# Tuning a nanobody against a Clostridium DUF3783 protein

A glutamate stands out on one helix of the target, a DUF3783 domain-containing protein from Clostridium. The starting nanobody met it with its third binding loop, CDR3, packing a tyrosine against it and offering hydrogen bonds from both side chains and backbone.

Target sequence: MVDKKVLLAYGLANKDLNILKTFNKEYIIVKDNMIGTKIENLINEVEILPSEKSIPKEKIILINGYSNKEVDVLIKIIRGAMGKRVIIAVITENSNSWTFDYLATEHLIKERDWYKKNNK

Starting nanobody: DVQLVESGGGSVQAGGSLRLSCAASGKTFIIKIMGWFRQAPGKEREGVAAGSRRDGSTYYADSVKGRFTVSLDNAENTVYLQMNSLKPEDTALYYCAAKYHSVSVNLAAGLYDYWGQGTQVTVSS

Predicted complex (target, then binder):
């Protein structure tokens, strides 16, 4: 389950979605109505719960099941093709039980915004 | 801004021990994960060990598991690498690295936001 090689993608415009398709890697598009679903359930495509929640509009790609070397390659490909504004993270056992909206808001977006505010 | 400064490198005979330190300064409260990478001449940089300031979890490369221990002193904004049973193949420039995202304790170099200048470790046979 945790070892399934898959990318979870959120917030990509059509240009970036077309680029994602060229990677020839398994991916799942996380739509706005899916963000209340646990990461592990998104990965396994089970118990996808409708949600009316919203999060800030950000490009997010979560990487699951790849080795550290494979992740480094994927990071270079994603940043080269989609730019450096895309938030990239790796799913771990600690994070796969969180919902997508929690991981995105409380860890990815909040931490990125804090970094930008304090690194100027 | 965040700055990382490594220390503790040096030369040691095989079987020996060294302890590396990395002190973070500046806006250190934004750092969530600190870790160690190394690069030997002619080789790609590889991850060694990392630890989370959030929950204390750690991750080790298979090649150092059982011999190296990463630890964090959050009060001093310092990460340590205790290296025991050193081998000649551990010879490398060791880099301290840190990142502001808390979600993954991993050894993917591309996810680390801050880097030190490195400290040399030389293990002679």
């Amino acid at each position: 389950m945790v070892d399934k090689k898959v990318l979870l993608a959120y917030g990509l415009a059509n240009k970036d979605l077309n680029i994602l398709k060229t990677f020839n890697k398994e991916y799942i598009i996380v739509k706005d109505n899916m963000i209340g679903t646990k990461i592990e359930n998104l990965i396994n495509e089970v118990e996808i719960l409708p949600s009316e929640k919203s999060i800030p509009k950000e490009k997010i790609i979560l990487i699951n099941g790849y080795s550290n070397k494979e992740v480094d390659v994927l990071i270079k490909i994603i940043r080269g093709a989609m730019g450096k504004r895309v938030i990239i993270a790796v799913i771990t056992e600690n994070s796969n039980s969180w919902t997508f909206d929690y991981l995105a808001t409380e860890h990815l977006i909040k931490e990125r915004d804090w970094y930008k505010k304090n690194n100027k | 801004d965040v700055q990382l400064v490594e220390s503790g490198g040096g030369s040691v005979q095989a079987g020996g021990s060294l302890r590396l330190s990395c002190a973070a300064s500046g806006k250190t409260f934004i750092i969530k994960i600190m870790g160690w990478f190394r690069q030997a001449p002619g080789k790609e940089r590889e991850g060694v060990a990392a630890g989370s300031r959030r929950d204390g979890s750690t991750y080790y490369a298979d090649s150092v598991k059982g011999r190296f221990t990463v630890s964090l002193d959050n009060a001093e904004n310092t990460v340590y690498l205790q290296m025991n049973s050193l081998k000649p193949e551990d010879t490398a420039l060791y880099y301290c690295a840190a990142k502001y995202h808390s979600v993954s304790v991993n050894l993917a170099a591309g996810l680390y936001d801050y880097w030190g200048q490195g400290t040399q470790v030389t293990v002679s046979s």

That glutamate is the target's Glu111, with residues numbered sequentially along each chain rather than by an antibody scheme. Every structure and outcome here was computed, not measured.

## Trial 1: G110I

The binder's Gly110, in CDR3, hydrogen-bonded through its backbone to the target's Asp72 and Arg79. The predicted consequence of G110I was much weaker binding. The variant could not be placed reliably on the target, perhaps because a branched side chain crowds this close approach to the helix. The starting design remained the running best.

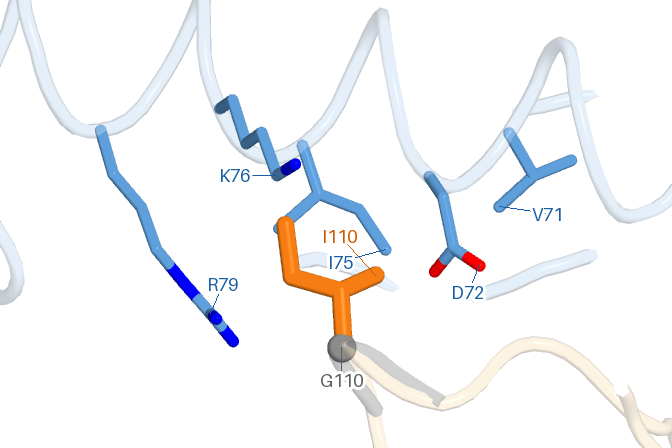
G110I overlaid on the earlier pose near target Asp72, Ile75 and Arg79, with the old residue gray, the new orange and the target's blue. Throughout, dashed lines are the polar contacts of just the one model drawn; the description keeps to bonds found in a majority of the models.

## Trial 2: H101S and A109K

In CDR3, His101 rested against the target's Leu108 and Arg112 and hydrogen-bonded to Glu111, while Ala109's backbone bonded to target Asp72. Together, H101S and A109K strengthened predicted binding and became part of the running best.

Ser101 only grazed Glu111, but Lys109 kept the backbone bond and added a salt bridge to Asp72. The binder's Ser104 also settled against target Thr92. The charge pairing is a plausible explanation, though neither swap was tested alone.

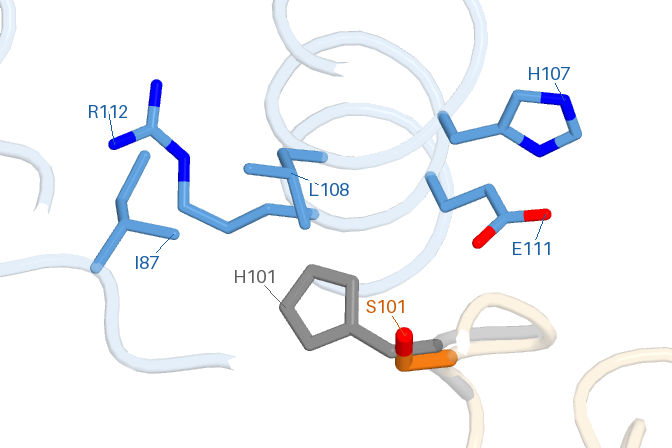
H101S beside the target's Leu108, Glu111 and Arg112.

## Trial 3: L107N and A108V

The binder's Leu107 lay against target Asn68 and bonded to it through the backbone, while its CDR3 neighbour Ala108 touched target Val71. Think of L107N with A108V as a large downgrade to predicted binding. No dependable complex emerged, and both were dropped. Either a polar asparagine or a bulkier valine might have unsettled the loop.

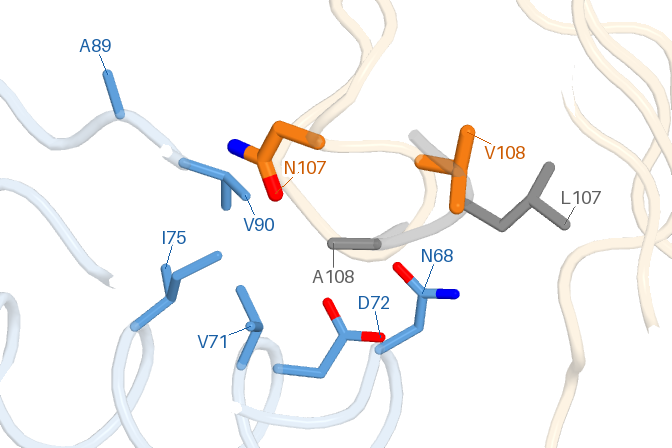
L107N and A108V overlaid on the earlier pose near target Asn68 and Val71.

## Trial 4: Y100K

Tyr100 of CDR3 nestled against the target's Glu111, Arg112 and Tyr115. The consequence of Y100K was a steep fall in predicted binding, so tyrosine stayed. The variant's position was too uncertain to read contacts from. Lysine probably cannot replace the ring's broad packing surface, and its charge may sit badly beside Arg112.

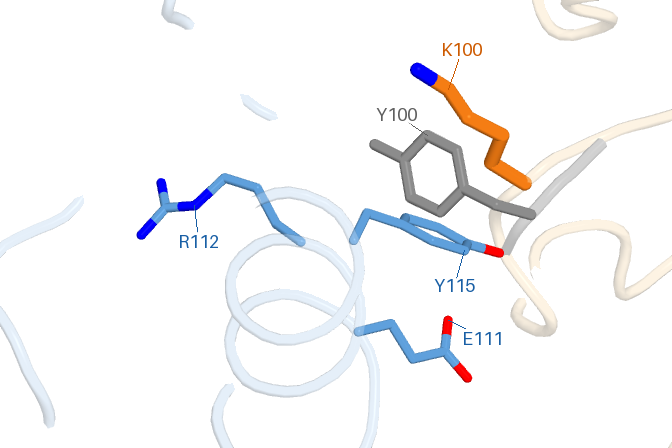
Y100K with the target's Glu111, Arg112 and Tyr115.

## Trial 5: S102Y and K109N

In CDR3, Ser102 hydrogen-bonded to the target's His107 and Glu111, and Lys109 paired with target Asp72. S102Y with K109N greatly weakened modelled binding and was set aside.

Tyr102 retained only the backbone bond to Glu111, and Asn109 traded the salt bridge for a hydrogen bond. The binder's Ser101 gained a bond to Glu111, while Ser104 left target Thr92. Losing serine's short-range bonds, the charge pair, or both could explain the drop.

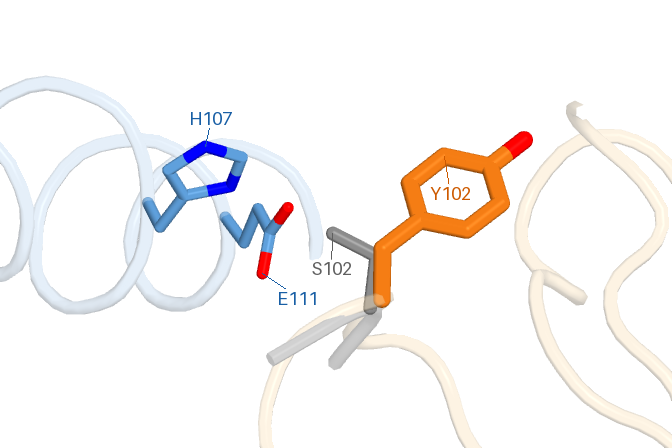
S102Y beside the target's His107 and Glu111.

## Trial 6: D55G

Asp55, in the binder's CDR2, had begun with a hydrogen bond to target Asn94 but by now only brushed it. Think of D55G as an upgrade to predicted binding, and it joined the running best.

Gly55 made no lasting contact, and the binder's Ser104 lost its packing against target Thr92. These contacts do not explain the gain.

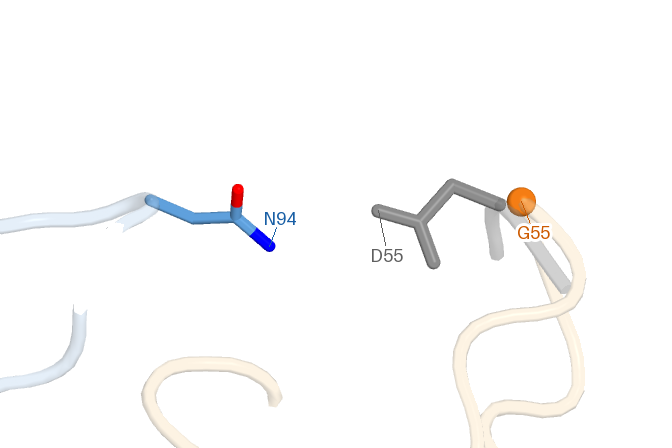
D55G near the target's Asn94.

## Trial 7: V103I

The binder's Val103, in CDR3, now sat against the target's Leu103, His107 and Leu108. The predicted consequence of V103I was roughly preserved binding, and valine was retained. Isoleucine touched the same residues, suggesting that this largely hydrophobic patch accepts an extra carbon without rewarding it.

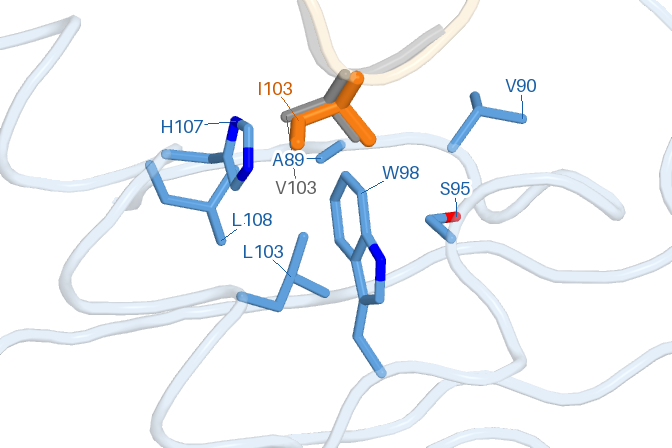
V103I among the target's Trp98, Leu103, His107 and Leu108.

## Trial 8: I30V and G110D

Ile30 of CDR1 leaned on target Asn118, and the binder's Gly110 still made its backbone bonds to target Asp72 and Arg79. I30V with G110D sharply weakened predicted binding, and neither was kept.

Val30 scarcely reached Asn118, and the binder's Val103 lost target His107. Asp110 preserved the backbone bonds and packed against target Ile75 and Lys76, but brought a negative charge close to Asp72. Repulsion is a likely contributor, although the shorter side chain at 30 may share the blame.

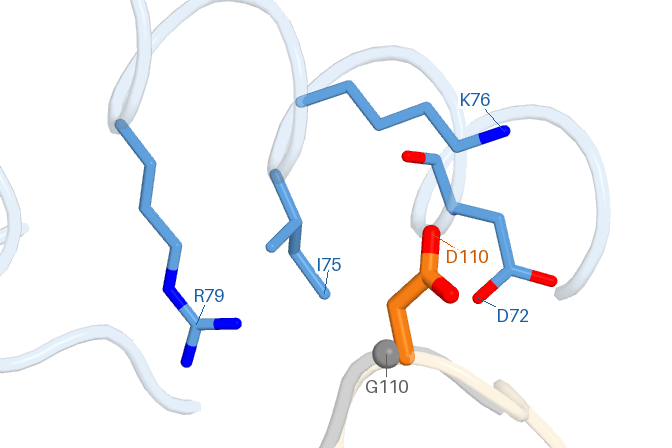
G110D with the target's Asp72, Ile75, Lys76 and Arg79.

## Trial 9: L107G

The binder's Leu107 held target Asn68 through packing and a backbone bond. Think of L107G, which removed the side chain entirely, as a major downgrade to computed binding. It gave no trustworthy binding arrangement and was discarded. Glycine can form the same backbone bond in principle, so its flexibility may have loosened the loop.

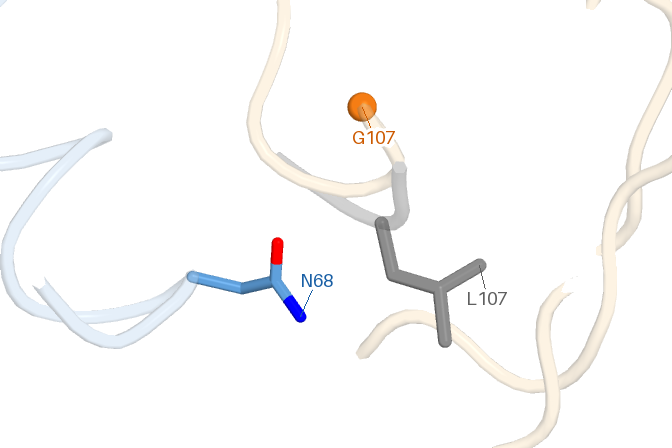
L107G overlaid on the earlier pose beside target Asn68.

## Trial 10: I30F and Y59H

The binder's Ile30 rested on target Asn118, while Tyr59 in CDR2 skimmed target Asn68. The consequence of I30F with Y59H was weaker predicted binding, so the running best stood.

Phe30 reached target Trp114 as well as Asn118, but the binder's Phe29 lost its hold on Asn118. His59 remained marginal. Elsewhere, binder Ser57 bonded to target Asn94, and binder Ser104 engaged the target's Val90 backbone and Thr92. The neighbouring rings may have competed for space, but the contacts give no clear answer.

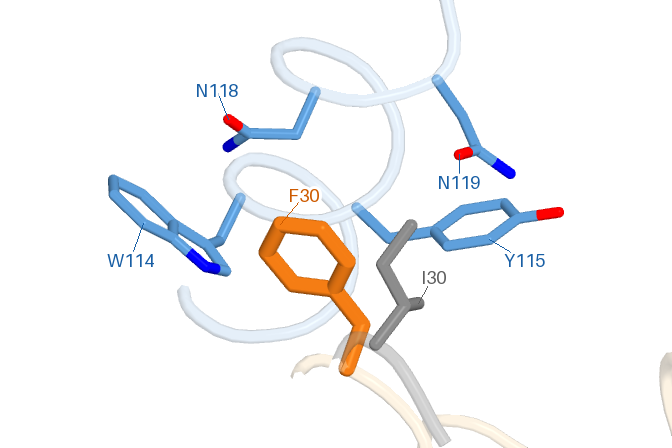
I30F near the target's Trp114, Tyr115 and Asn118.

## Trial 11: F29D and I30S

In CDR1, Phe29 covered the target's Trp114 and Asn118, with Ile30 also against Asn118. F29D with I30S weakened modelled binding and was not carried forward. Both new residues merely grazed Trp114. Small polar side chains probably could not supply the packing of the hydrophobic pair.

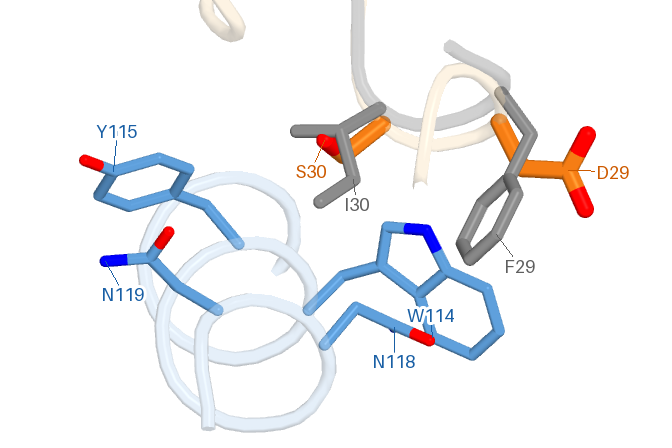
F29D and I30S beside the target's Trp114 and Asn118.

## Trial 12: I30M and G110W

The binder's Ile30 touched target Asn118, and its Gly110 bonded to target Asp72 and Arg79. Think of I30M with G110W as a severe downgrade to predicted binding. The variant had no reliable placement and was dropped. Crowding by tryptophan would fit the earlier results at 110, though methionine's share is unknown.

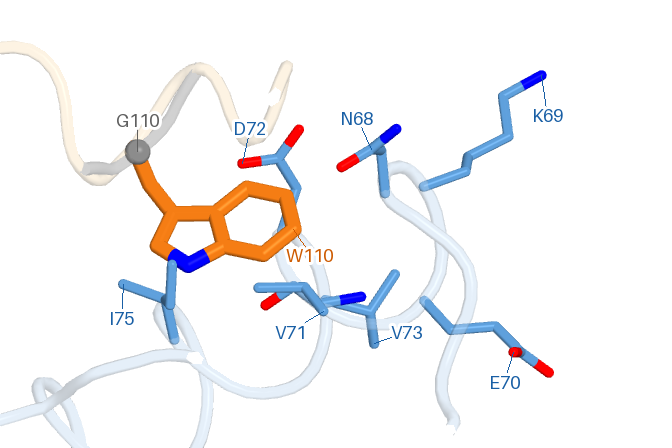
G110W overlaid on the earlier pose near target Val71, Asp72 and Ile75.

## Trial 13: L107A

Leu107 of the binder still met target Asn68 with both side chain and backbone. The predicted consequence of L107A was essentially preserved binding, and the running best kept leucine.

Ala107 lost the packing but held the backbone bond, while the binder's Ser57 and Tyr59 gained hydrogen bonds to target Asn94 and Asn68, respectively. Set beside the glycine result, this suggests that backbone shape matters more here than bulk, though the new bonds may have compensated.

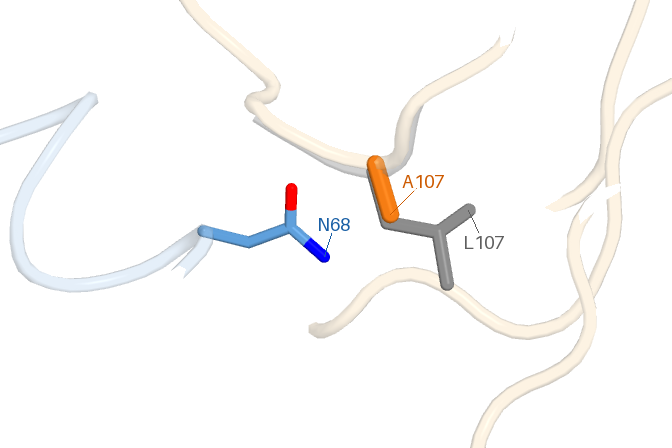
L107A beside the target's Asn68.

## Trial 14: D113Q

Asp113, late in the binder's CDR3, had no consistent contact with the target. D113Q strengthened predicted binding and entered the running best.

Gln113 lay against target Tyr115, although the binder's Leu111 lost contact with target Val90. The longer, neutral side chain probably reaches and suits an aromatic ring better than a short carboxylate does.

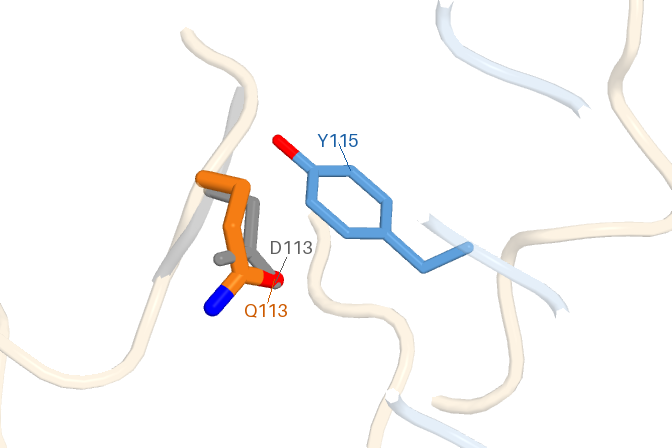
D113Q beside the target's Tyr115.

## Trial 15: I30D

The binder's Ile30 now packed against both Tyr115 and Asn118 of the target. Think of I30D as a large downgrade to expected binding, so isoleucine stayed.

Asp30 made only glancing contact with target Trp114, Asn118 and Asn119, and the binder's Tyr114 lost its packing against Asn119. Aspartate is costly to strip of water, which likely makes it a poor match for this partly aromatic surface.

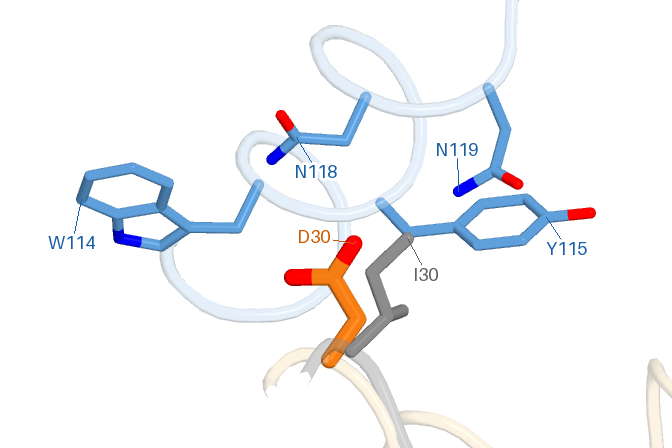
I30D near the target's Trp114, Tyr115, Asn118 and Asn119.

## Trial 16: Y100F and S102F

The binder's Tyr100 lay across target Glu111, Arg112 and Tyr115, while its Ser102 bonded to target His107 and Glu111. The consequence of Y100F with S102F was far weaker predicted binding, and both were rejected.

Phe100 kept the same packing partners, whereas Phe102 held only the backbone bond to Glu111. Binder Ser101 bonded to Glu111 and Ser104 touched target Thr92, but binder Tyr114 stopped packing against target Asn119. As in trial 5, suspicion falls on the lost serine hydroxyl, though no variant isolated it.

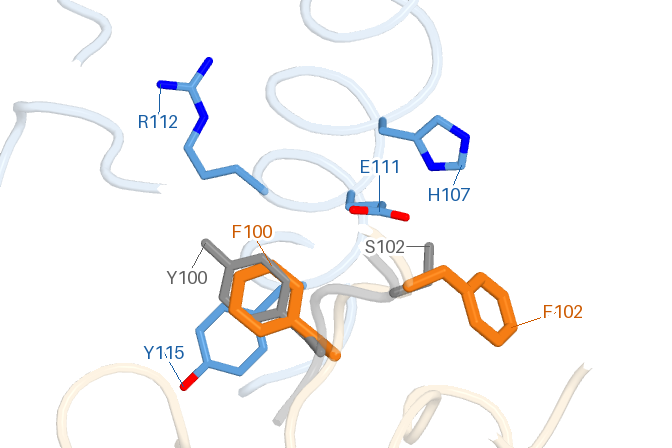
Y100F and S102F with the target's His107, Glu111, Arg112 and Tyr115.

## What this target wants

The best design overall carried D55G, H101S, A109K and D113Q. It was predicted to bind far better than the start, with a confidently modelled interface.

Final sequence: DVQLVESGGGSVQAGGSLRLSCAASGKTFIIKIMGWFRQAPGKEREGVAAGSRRGGSTYYADSVKGRFTVSLDNAENTVYLQMNSLKPEDTALYYCAAKYSSVSVNLAKGLYQYWGQGTQVTVSS

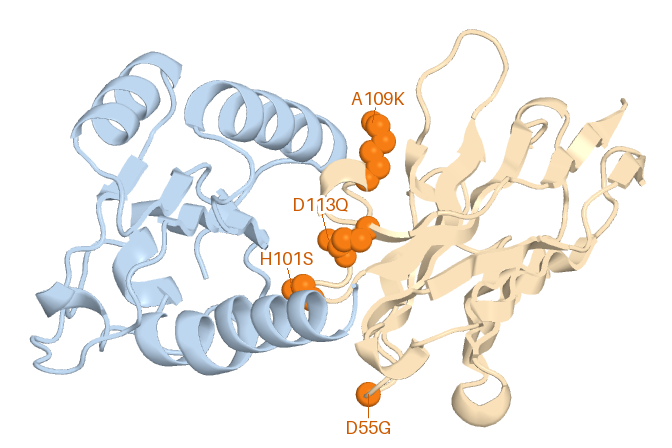
The final complex, with the target pale blue, the binder pale orange and side chains changed from the start as orange spheres.

The predictions favor an interface carried by CDR3. Around the target's Glu111, that means an aromatic ring at binder position 100, probably a small hydrogen-bonding residue at 102, and valine or isoleucine at 103. Along the target helix bearing Asn68 and Asp72, they favor leucine or alanine at binder position 107, glycine at 110, and lysine at 109, which arrived together with serine at 101. Hydrophobic residues at binder positions 29 and 30 and glutamine at 113 suit the patch around target Trp114 and Tyr115. Glycine at binder position 55 is also favored, for unclear reasons.

In the binder, the predictions argue against bulk or negative charge at 110, glycine at 107, lysine at 100, aspartate at 30 and, more tentatively, aromatic rings at 102.